# Designing a nanobody around the lone tyrosine of a corrinoid adenosyltransferase site

## The tyrosine and its surroundings

One aromatic side chain stands out in this site: a tyrosine at the end of a strand, with arginines, a glutamine and a glycine close by in sequence. It belongs to corrinoid adenosyltransferase, an enzyme that transfers an adenosyl group from ATP to a corrinoid. The binder is a nanobody, and both chains are numbered sequentially from their first residue.

Target sequence: MKRTGLICINTGNGKGKTTAAIGTAIRAAGQGLKVLILQFMKGQKDVGELNALSKTDLPITIRQYGRKGFIRNKADRTIDCELARAGLKDFGEAVASGRFDLIILDEINMAIDFDLLLLDDVMAAIEQKTPELHLILTGRNARKELIEIADLVTEMKEIKHPYRKGIMAQKGIEF

Starting nanobody: DVQLVESGGGLVQPGGSLRLSCAASESNFRFYEMAWYRQGPGEQRELVAVITQIGTGVYADSVKGRFTISRDNAKNMVYLLMSNLRPEDTAVYYCNRLWSGPWGQGTQVTVSS

Computed backbone of the complex, before any changes:
Amino acid sequence: MKRTGLICINTGNGKGKTTAAIGTAIRAAGQGLKVLILQFMKGQKDVGELNALSKTDLPITIRQYGRKGFIRNKADRTIDCELARAGLKDFGEAVASGRFDLIILDEINMAIDFDLLLLDDVMAAIEQKTPELHLILTGRNARKELIEIADLVTEMKEIKHPYRKGIMAQKGIEF
Amino acid sequence: DVQLVESGGGLVQPGGSLRLSCAASESNFRFYEMAWYRQGPGEQRELVAVITQIGTGVYADSVKGRFTISRDNAKNMVYLLMSNLRPEDTAVYYCNRLWSGPWGQGTQVTVSS
């Protein structure tokens, strides 16, 4: 009997969207599943999960497309859009390859929200998934159209945050 | 930390070509999008080209069609092939991870008319 692939979304304004997806990636890998993580809009520097996964033999592949930050001029925006589109193309090829059991599209909701990717292009790419492939999409402001096709949607609500007391981002917790 | 050493710069006539090289220290090289930047006299450092982990090149409009970025993950190398060079391409060229410091010494490219 073939497994039923789920479309999962982690959204909301609170912390935990990406770390929950990474936790699921580890669980899936522990069950022998092959995992691909495509991160959008995440400049990479001293991120704990990437450091940890580079030291393990888990069947988890991570590829990054783009950077965290604000677009300052047209030339920078063009490059950021092209990097996001390269990430979506990578996703389509990964689906077609059949090499992965779980694909995580990290921060793809924000890539759509910042107009780096068109919603229709993302929806079309998701429609090509096989019935057995699991997907997790992360990021705040998930579009209604994505929520409608998802099987599991979790909203991370911010109840309390240390920023309100002037506490800066802490190594190991927030990066 | 990744140490990055740029080389291959020089003096070239307009219309000429140069190939820049960037040697990265081993380790996590294959996880990073790598980039070439340049800084002309009295100007801000600007992004010229980015290469993804899987070899897709993305370029600033000013160099599109003339420059080609590439990488060799087995050798921890990034390259920039610059063709049809113009005087305005004169700059110190830097290699780095996308939007990451610290910066190396760079390599000087001078296109003299």

The tyrosine is Tyr65 of the target. On one side of it lie two glycine-containing loops, Lys42 to Lys45 and Gly66 to Gly69, rich in positive charge. On the other, helices offer greasy residues such as Leu50, Ile79 and Leu83, along with the acidic Glu82. A binder therefore has to satisfy charge, exposed backbone and hydrophobic surface together.

In the starting model, the binder's Glu33 and Thr52 packed against Tyr65, Val58 lay on Ile79, Glu82 and Leu83, and Trp99 covered Arg67. The structures and outcomes below are all computed, not measured; the effects are likely, but nobody has verified them.

## CDR1 beside the lysine loop

The first mutant carried a single swap, M34W in CDR1, and it ranked better than the starting design. Neither Met34 nor Trp34 had a steady contact with the target, so the gain cannot be credited to a direct touch. Changes appeared nearby instead: the binder's Glu33 gave up its hydrogen bond to the backbone of the target's Gly66 and formed a salt bridge with Lys45, while Asp61 gained a hydrogen bond to Thr78. Any benefit from the larger aromatic ring was probably indirect. Trp34 was carried forward into the parent.

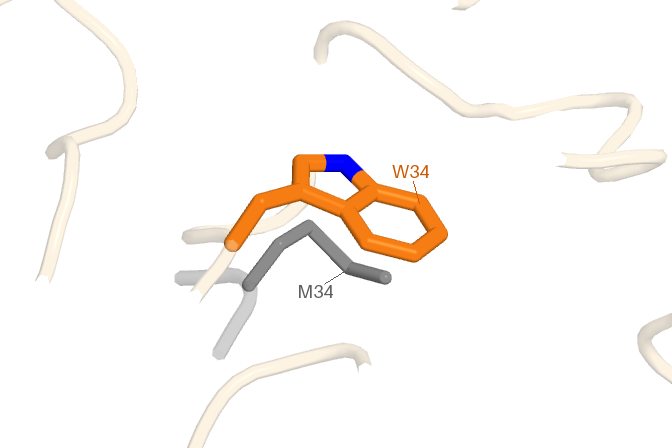
The M34W swap, with the old side chain in gray and the new one in orange; no target residue, which would be blue, is close enough to be drawn. The close-ups each come from a single predicted structure, whose polar contacts are dashed; some don't hold up in repeat predictions, and the text doesn't count them.

Next came F31Q, T56D and Y59V together, and this mutant ranked far worse. In the parent, the backbone of the binder's Phe31 bonded to the target's Lys45; Gln31 only grazed that lysine. Asp56 did gain a salt bridge with Lys89, as opposite charges would allow, but the new pairing did not rescue the mutant. Val59 kept only a marginal contact with Ile79, and Gln53 lost its bond to the backbone of Gln64. The three swaps cannot be separated, and the parent stayed as it was.

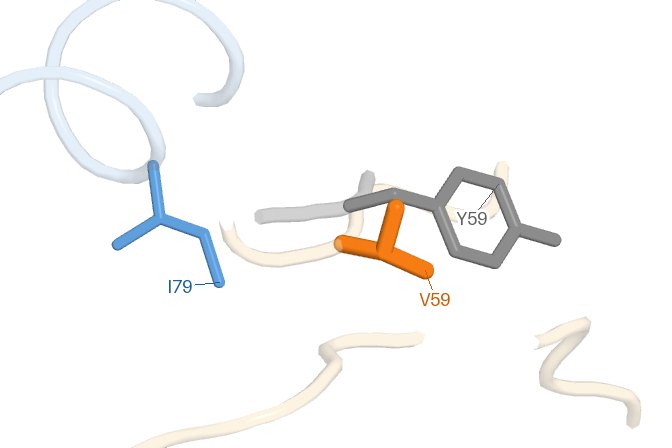
The Y59V swap beside the target's Ile79.

F31L was then tried alone and was computed to be unfavorable. Leu31 packed against the target's Ser54, but the backbone bond from position 31 to Lys45 disappeared. Elsewhere, the binder's Glu33 gained contact with Gln64, including a hydrogen bond to its backbone, and Gln53 exchanged a bond to the backbone of Gln64 for one to that of Ile62. The lost link to Lys45 may have cost more than these contacts returned. Phe31 was kept.

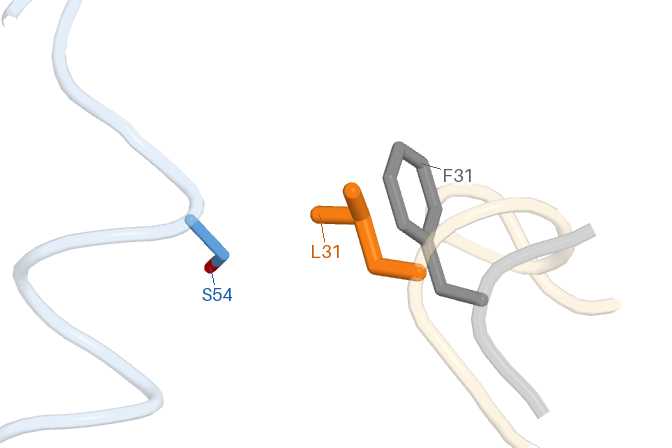
The F31L swap beside the target's Ser54.

## CDR2 and CDR3 around the tyrosine

A mutant combining T52L, Y59M and W99Y was predicted to be very harmful. In the parent, Thr52 packed on the target's Tyr65, Tyr59 lay lightly against Thr78 and Ile79, and Trp99 both covered Arg67 and hydrogen-bonded to the backbone of Gly66. The model could not place the mutant reliably on the target, so its new contacts cannot be read. Nor can the blame be assigned to any one swap, and all three were dropped.

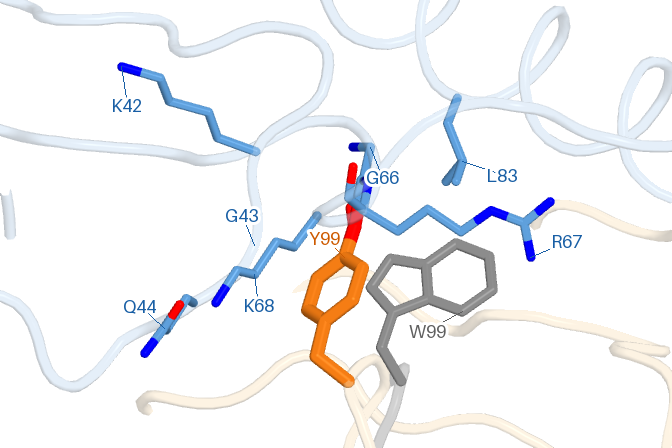
The W99Y swap near the target's Gly66, Arg67 and Lys68.

With E33Q, V58A and W99D made together, the mutant ranked better and became the new parent. The nanobody shifted on the target. Gln33 replaced a salt bridge to Lys45 with hydrogen bonds to the backbone of Lys42 and Gly66, and also packed on Gln64 and Tyr65. Ala58 kept contact with Glu82 and Leu83 but gave up Ile79. Asp99 stayed against Arg67 without Trp99's bond to Gly66. Meanwhile Phe31 exchanged its backbone bond to Lys45 for packing on Leu50 and Ser54. A neutral, polar glutamine plausibly suits exposed backbone here, though the gain belongs to the three swaps jointly.

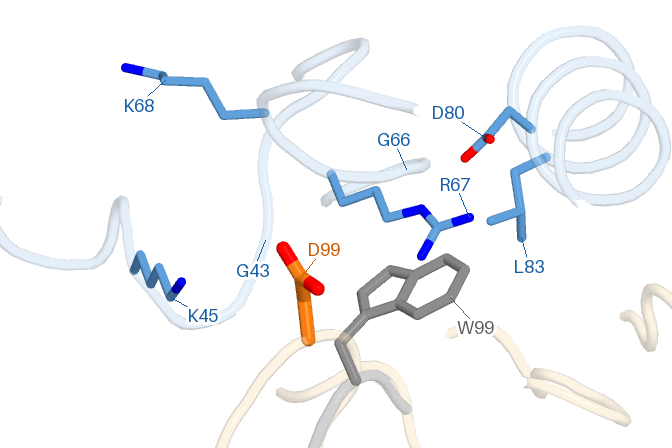
The W99D swap near the target's Gly66, Arg67 and Lys68.

The following mutant brought F31L back, now with S100G and G101E, and was computed to be favorable. Leu31 held the same contacts with the target's Leu50 and Ser54 as Phe31 had. Gly100 touched Gln44 less than Ser100 did, and position 101 had no steady contact before or after. The clearest change was in the binder's unmodified Tyr32, which left Gln44 to pack on Val47 and Leu50 and hydrogen-bond to Asn51. A side chain both aromatic and polar could serve that mixed surface well. F31L had ranked worse in an earlier parent, so its effect seems to depend on its setting. All three swaps were carried forward.

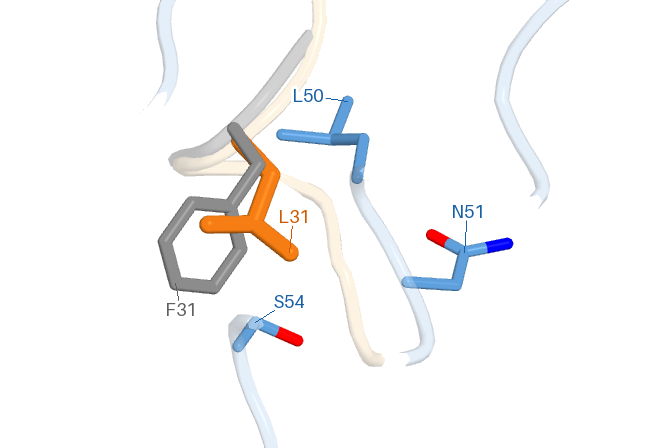
The F31L swap in the later parent, near the target's Leu50, Asn51 and Ser54.

## The CDR3 tip and the glutamine loop

G100A, made alone, was predicted to be harmless, with no real change in rank. Gly100 had only a light contact with the target's Gln44, whereas Ala100 packed against it. The added methyl group was small, and the extra contact brought no visible gain. Gly100 remained in the parent.

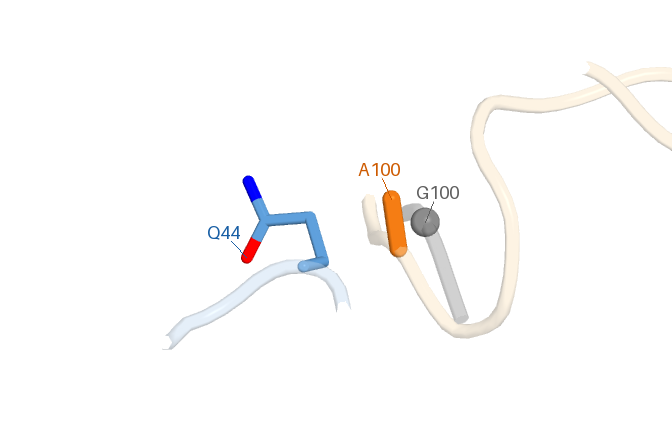
The G100A swap beside the target's Gln44.

T52R, Y59N and D99E together made a mutant that ranked far worse. The parent had Thr52 on the target's Tyr65, a bond from the backbone of Tyr59 to Glu82, and Asp99 on Arg67. Once again the model gave no dependable placement, leaving no mutant contacts to interpret. D99E preserved the negative charge, but its own effect is hidden by the other two swaps. None was kept.

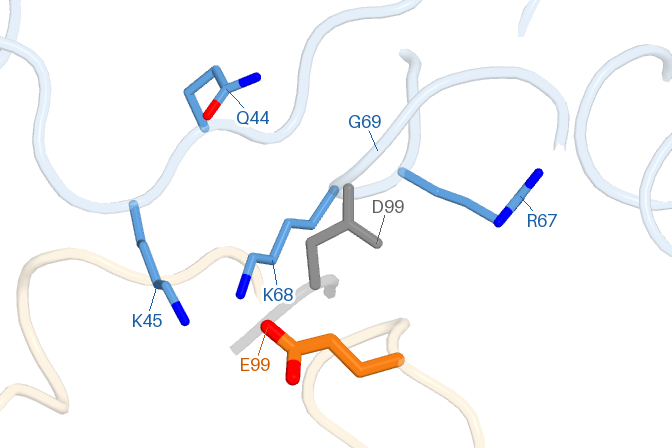
The D99E swap near the target's Arg67, Lys68 and Gly69.

## CDR1 and CDR3 across the loops

L31T, Q33L and R97L were combined next, and the result was computed to be unfavorable. Thr31 still packed on the target's Leu50 and Ser54. Leu33, however, lost the side-chain bonds to the backbone of Lys42 and Gly66 and the packing on Tyr65, keeping Gln64 and gaining a bond from its own backbone to Gln44. Leu97 touched Gln44 less than Arg97 had, and Tyr32 drifted back toward Gln44, losing Val47 and Asn51. Leucine's nonpolar side chain could not replace glutamine's hydrogen bonds, a likely part of the loss. The parent was unchanged.

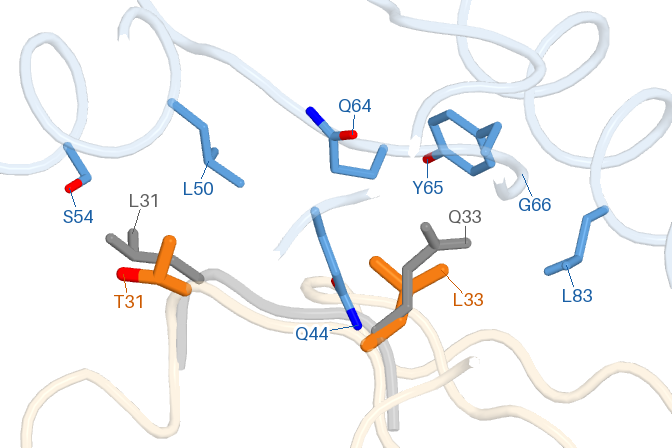
The L31T and Q33L swaps, with the target's Leu50, Ser54, Gln64 and Tyr65 among the residues drawn.

The mutant with Y32D, L98W and D99V was predicted to be very harmful. Tyr32 had packed on the target's Val47 and Leu50 and bonded to Asn51; Asp32 merely brushed Lys45. Trp98 kept Gly66 and Arg67 and added Leu83, but lost the backbone-to-backbone hydrogen bond with Gln44. Val99 still packed on Arg67, though without a negative charge to complement it. Replacing an aromatic residue with a small charged one probably hurt at the greasy patch, but the swaps were never separated. The parent kept all three original residues.

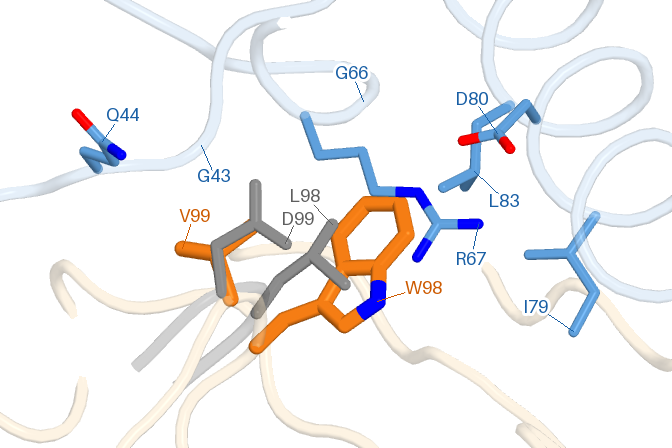
The L98W and D99V swaps near the target's Gly66, Arg67 and Leu83.

G100T alone left the rank essentially unchanged. Thr100, like Gly100, only skimmed the target's Gln44. Around it, Arg97 exchanged packing on Gln44 for a hydrogen bond to that residue's backbone, while Leu98 moved its packing from Gly66 to Gly43 and kept a backbone bond to Gln44 in altered form. These exchanges may have balanced out. Gly100 was retained.

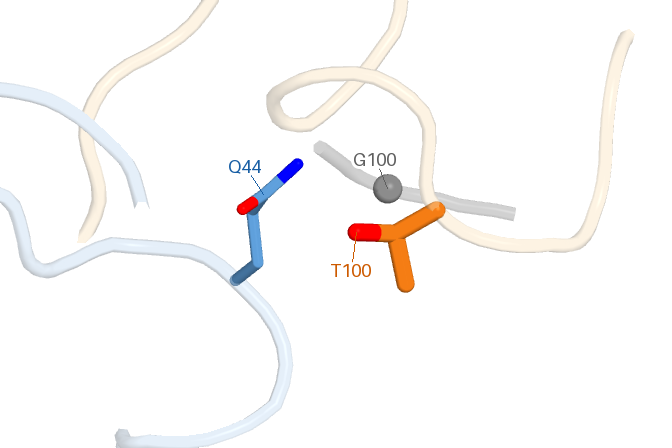
The G100T swap beside the target's Gln44.

Q33S, A58L and R97S together were computed to be strongly unfavorable. Ser33 made one hydrogen bond, to the backbone of the target's Gln64, in place of Gln33's bonds to Lys42 and Gly66. Leu58 gained Ile79 while holding Glu82 and Leu83, and Ser97 moved from Gln44 to Lys45. Leu31 lost Leu50 and Ser54, and Tyr32 lost Val47. Serine's shorter side chain may be a poor substitute for glutamine, but this mutant cannot isolate that effect. No swap was adopted.

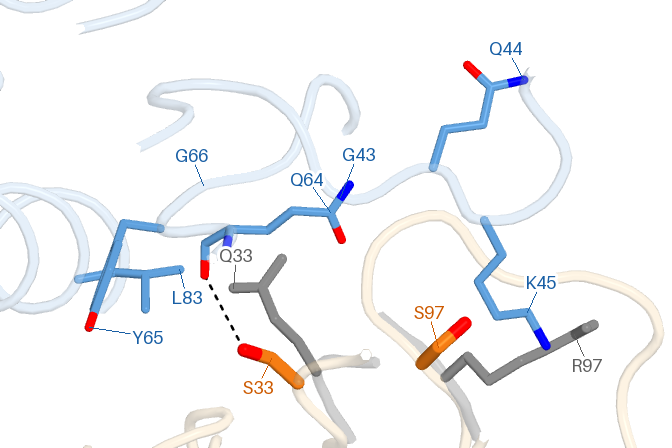
The Q33S and R97S swaps, with the target's Gln44, Lys45, Gln64 and Tyr65 among the residues drawn.

Y59F, R97G and G100I formed a mutant predicted to be harmless overall. Phe59 preserved the backbone bond to the target's Glu82, consistent with a contact that does not use the side chain. Gly97 nearly lost Gln44, while Ile100 packed on both Gln44 and Lys45. Leu98 lost its backbone pairing with Gln44, but Asp99 formed a salt bridge with Arg67. Gains and losses may have offset each other, and the parent stood.

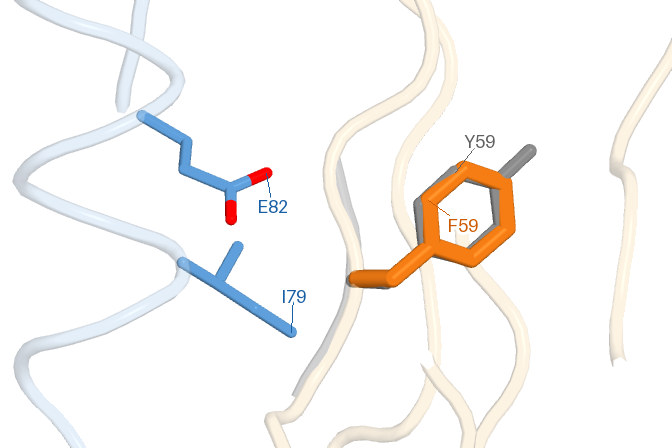
The Y59F swap near the target's Ile79 and Glu82.

## The CDR2 helix contact and the CDR3 anchor

A58V, tested alone, ranked level with the parent. Val58 packed on the target's Glu82 and Leu83, just as Ala58 had. Nearby, Val50 lost Ile79, Thr56 lost Ala86, and the backbone of Tyr59 lost its bond to Glu82. The contacts do not explain why those losses carried no visible penalty. Ala58 was kept.

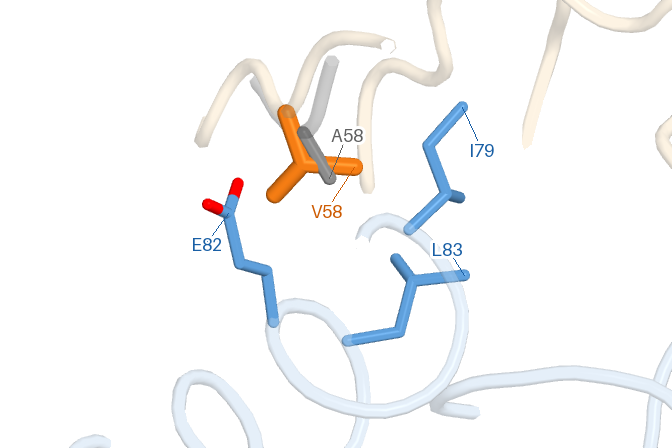
The A58V swap near the target's Ile79, Glu82 and Leu83.

L98G, also alone, ranked far worse. Leu98 had packed on the target's Gly66 and Arg67 and paired backbone to backbone with Gln44; Gly98 only brushed Lys68. The disturbance reached CDR1, where Leu31 lost Leu50 and Tyr32 lost Val47 and Asn51. New bonds from Gln33 and Gln53 to the backbone of Gln64 did not compensate. Removing the hydrophobic side chain likely cost the loop its anchor. Leu98 stayed.

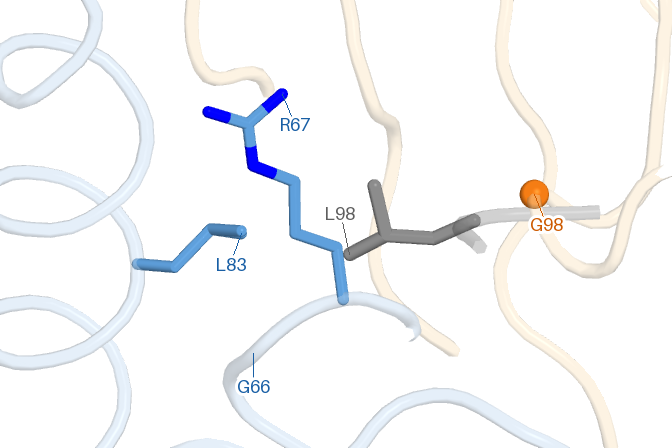
The L98G swap near the target's Gly66, Arg67 and Leu83.

T56A made no appreciable difference to the rank. Ala56 only grazed the target's Ala86, where Thr56 had packed, while the binder's Ile54 picked up contact with Asp90. The original contact was probably peripheral. Thr56 was retained.

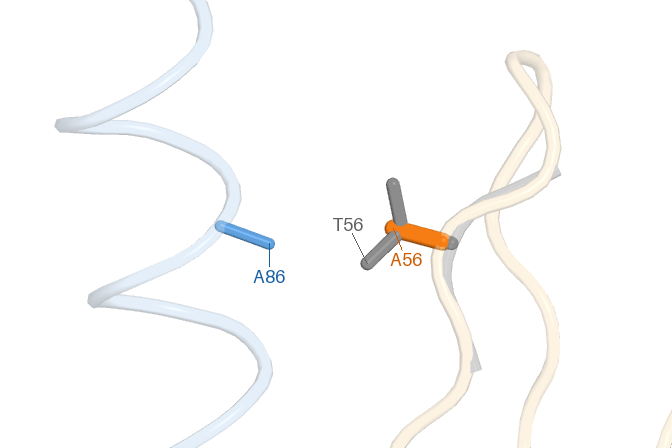
The T56A swap beside the target's Ala86.

Q33A, again a lone swap, was predicted to be harmful. Ala33 lost both hydrogen bonds to the target's backbone at Lys42 and Gly66, and kept only a faint contact with Gln64. Leu31 lost Leu50 and Ser54, and Tyr32 lost Val47. New bonds from Gln53 to the backbone of Gln64 and from Asp99 to that of Lys68 did not make up the difference. Alanine cannot supply glutamine's side-chain hydrogen bonds, a likely reason for the decline. The parent kept Gln33.

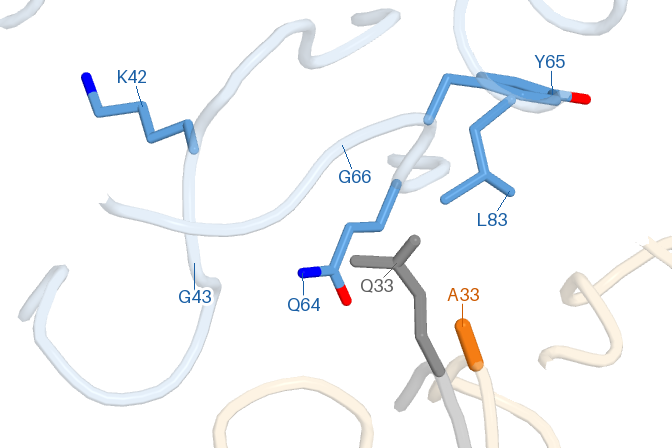
The Q33A swap near the target's Lys42, Gln64, Tyr65 and Gly66.

The best design overall was therefore the parent formed when F31L, S100G and G101E joined M34W, E33Q, V58A and W99D. It ranked far better than the starting nanobody.

Final nanobody: DVQLVESGGGLVQPGGSLRLSCAASESNFRLYQWAWYRQGPGEQRELVAVITQIGTGAYADSVKGRFTISRDNAKNMVYLLMSNLRPEDTAVYYCNRLDGEPWGQGTQVTVSS

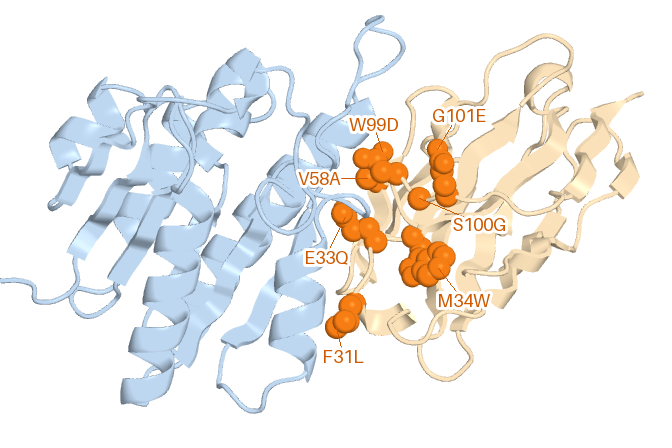
The whole final complex, with the target in pale blue, the binder in pale orange, and side chains that differ from the start as orange spheres.

## What this target wants from a binder

The predictions favor a polar side chain at binder position 33 that can reach the backbone of the target's Lys42 and Gly66. Glutamine did this, and alanine alone was harmful; leucine and serine also appeared in losing mutants, but with other swaps. Position 98 calls for leucine: glycine alone was very damaging, while tryptophan failed only in company.

At position 32, tyrosine suits the mixed patch of Val47, Leu50 and Asn51, and aspartate is a doubtful replacement. Leucine at 31 is supported in the final setting, but not in every parent. Tryptophan at 34 is favored even without touching the target.

Aspartate at 99 makes chemical sense beside Arg67, although its benefit was never isolated. Small residues work at 58, where alanine and valine ranked alike. Position 56 tolerates alanine, and position 100 accepts glycine, alanine or threonine, so neither looks like a promising source of large gains. The evidence at 52, 59 and 97 comes only from combined swaps and remains unsettled, as does any contribution from Glu101.

The broad advice is to protect Gln33 and Leu98 first, keep Tyr32 over the helix, and avoid trading these contacts for an isolated salt bridge or a little extra packing at the edge.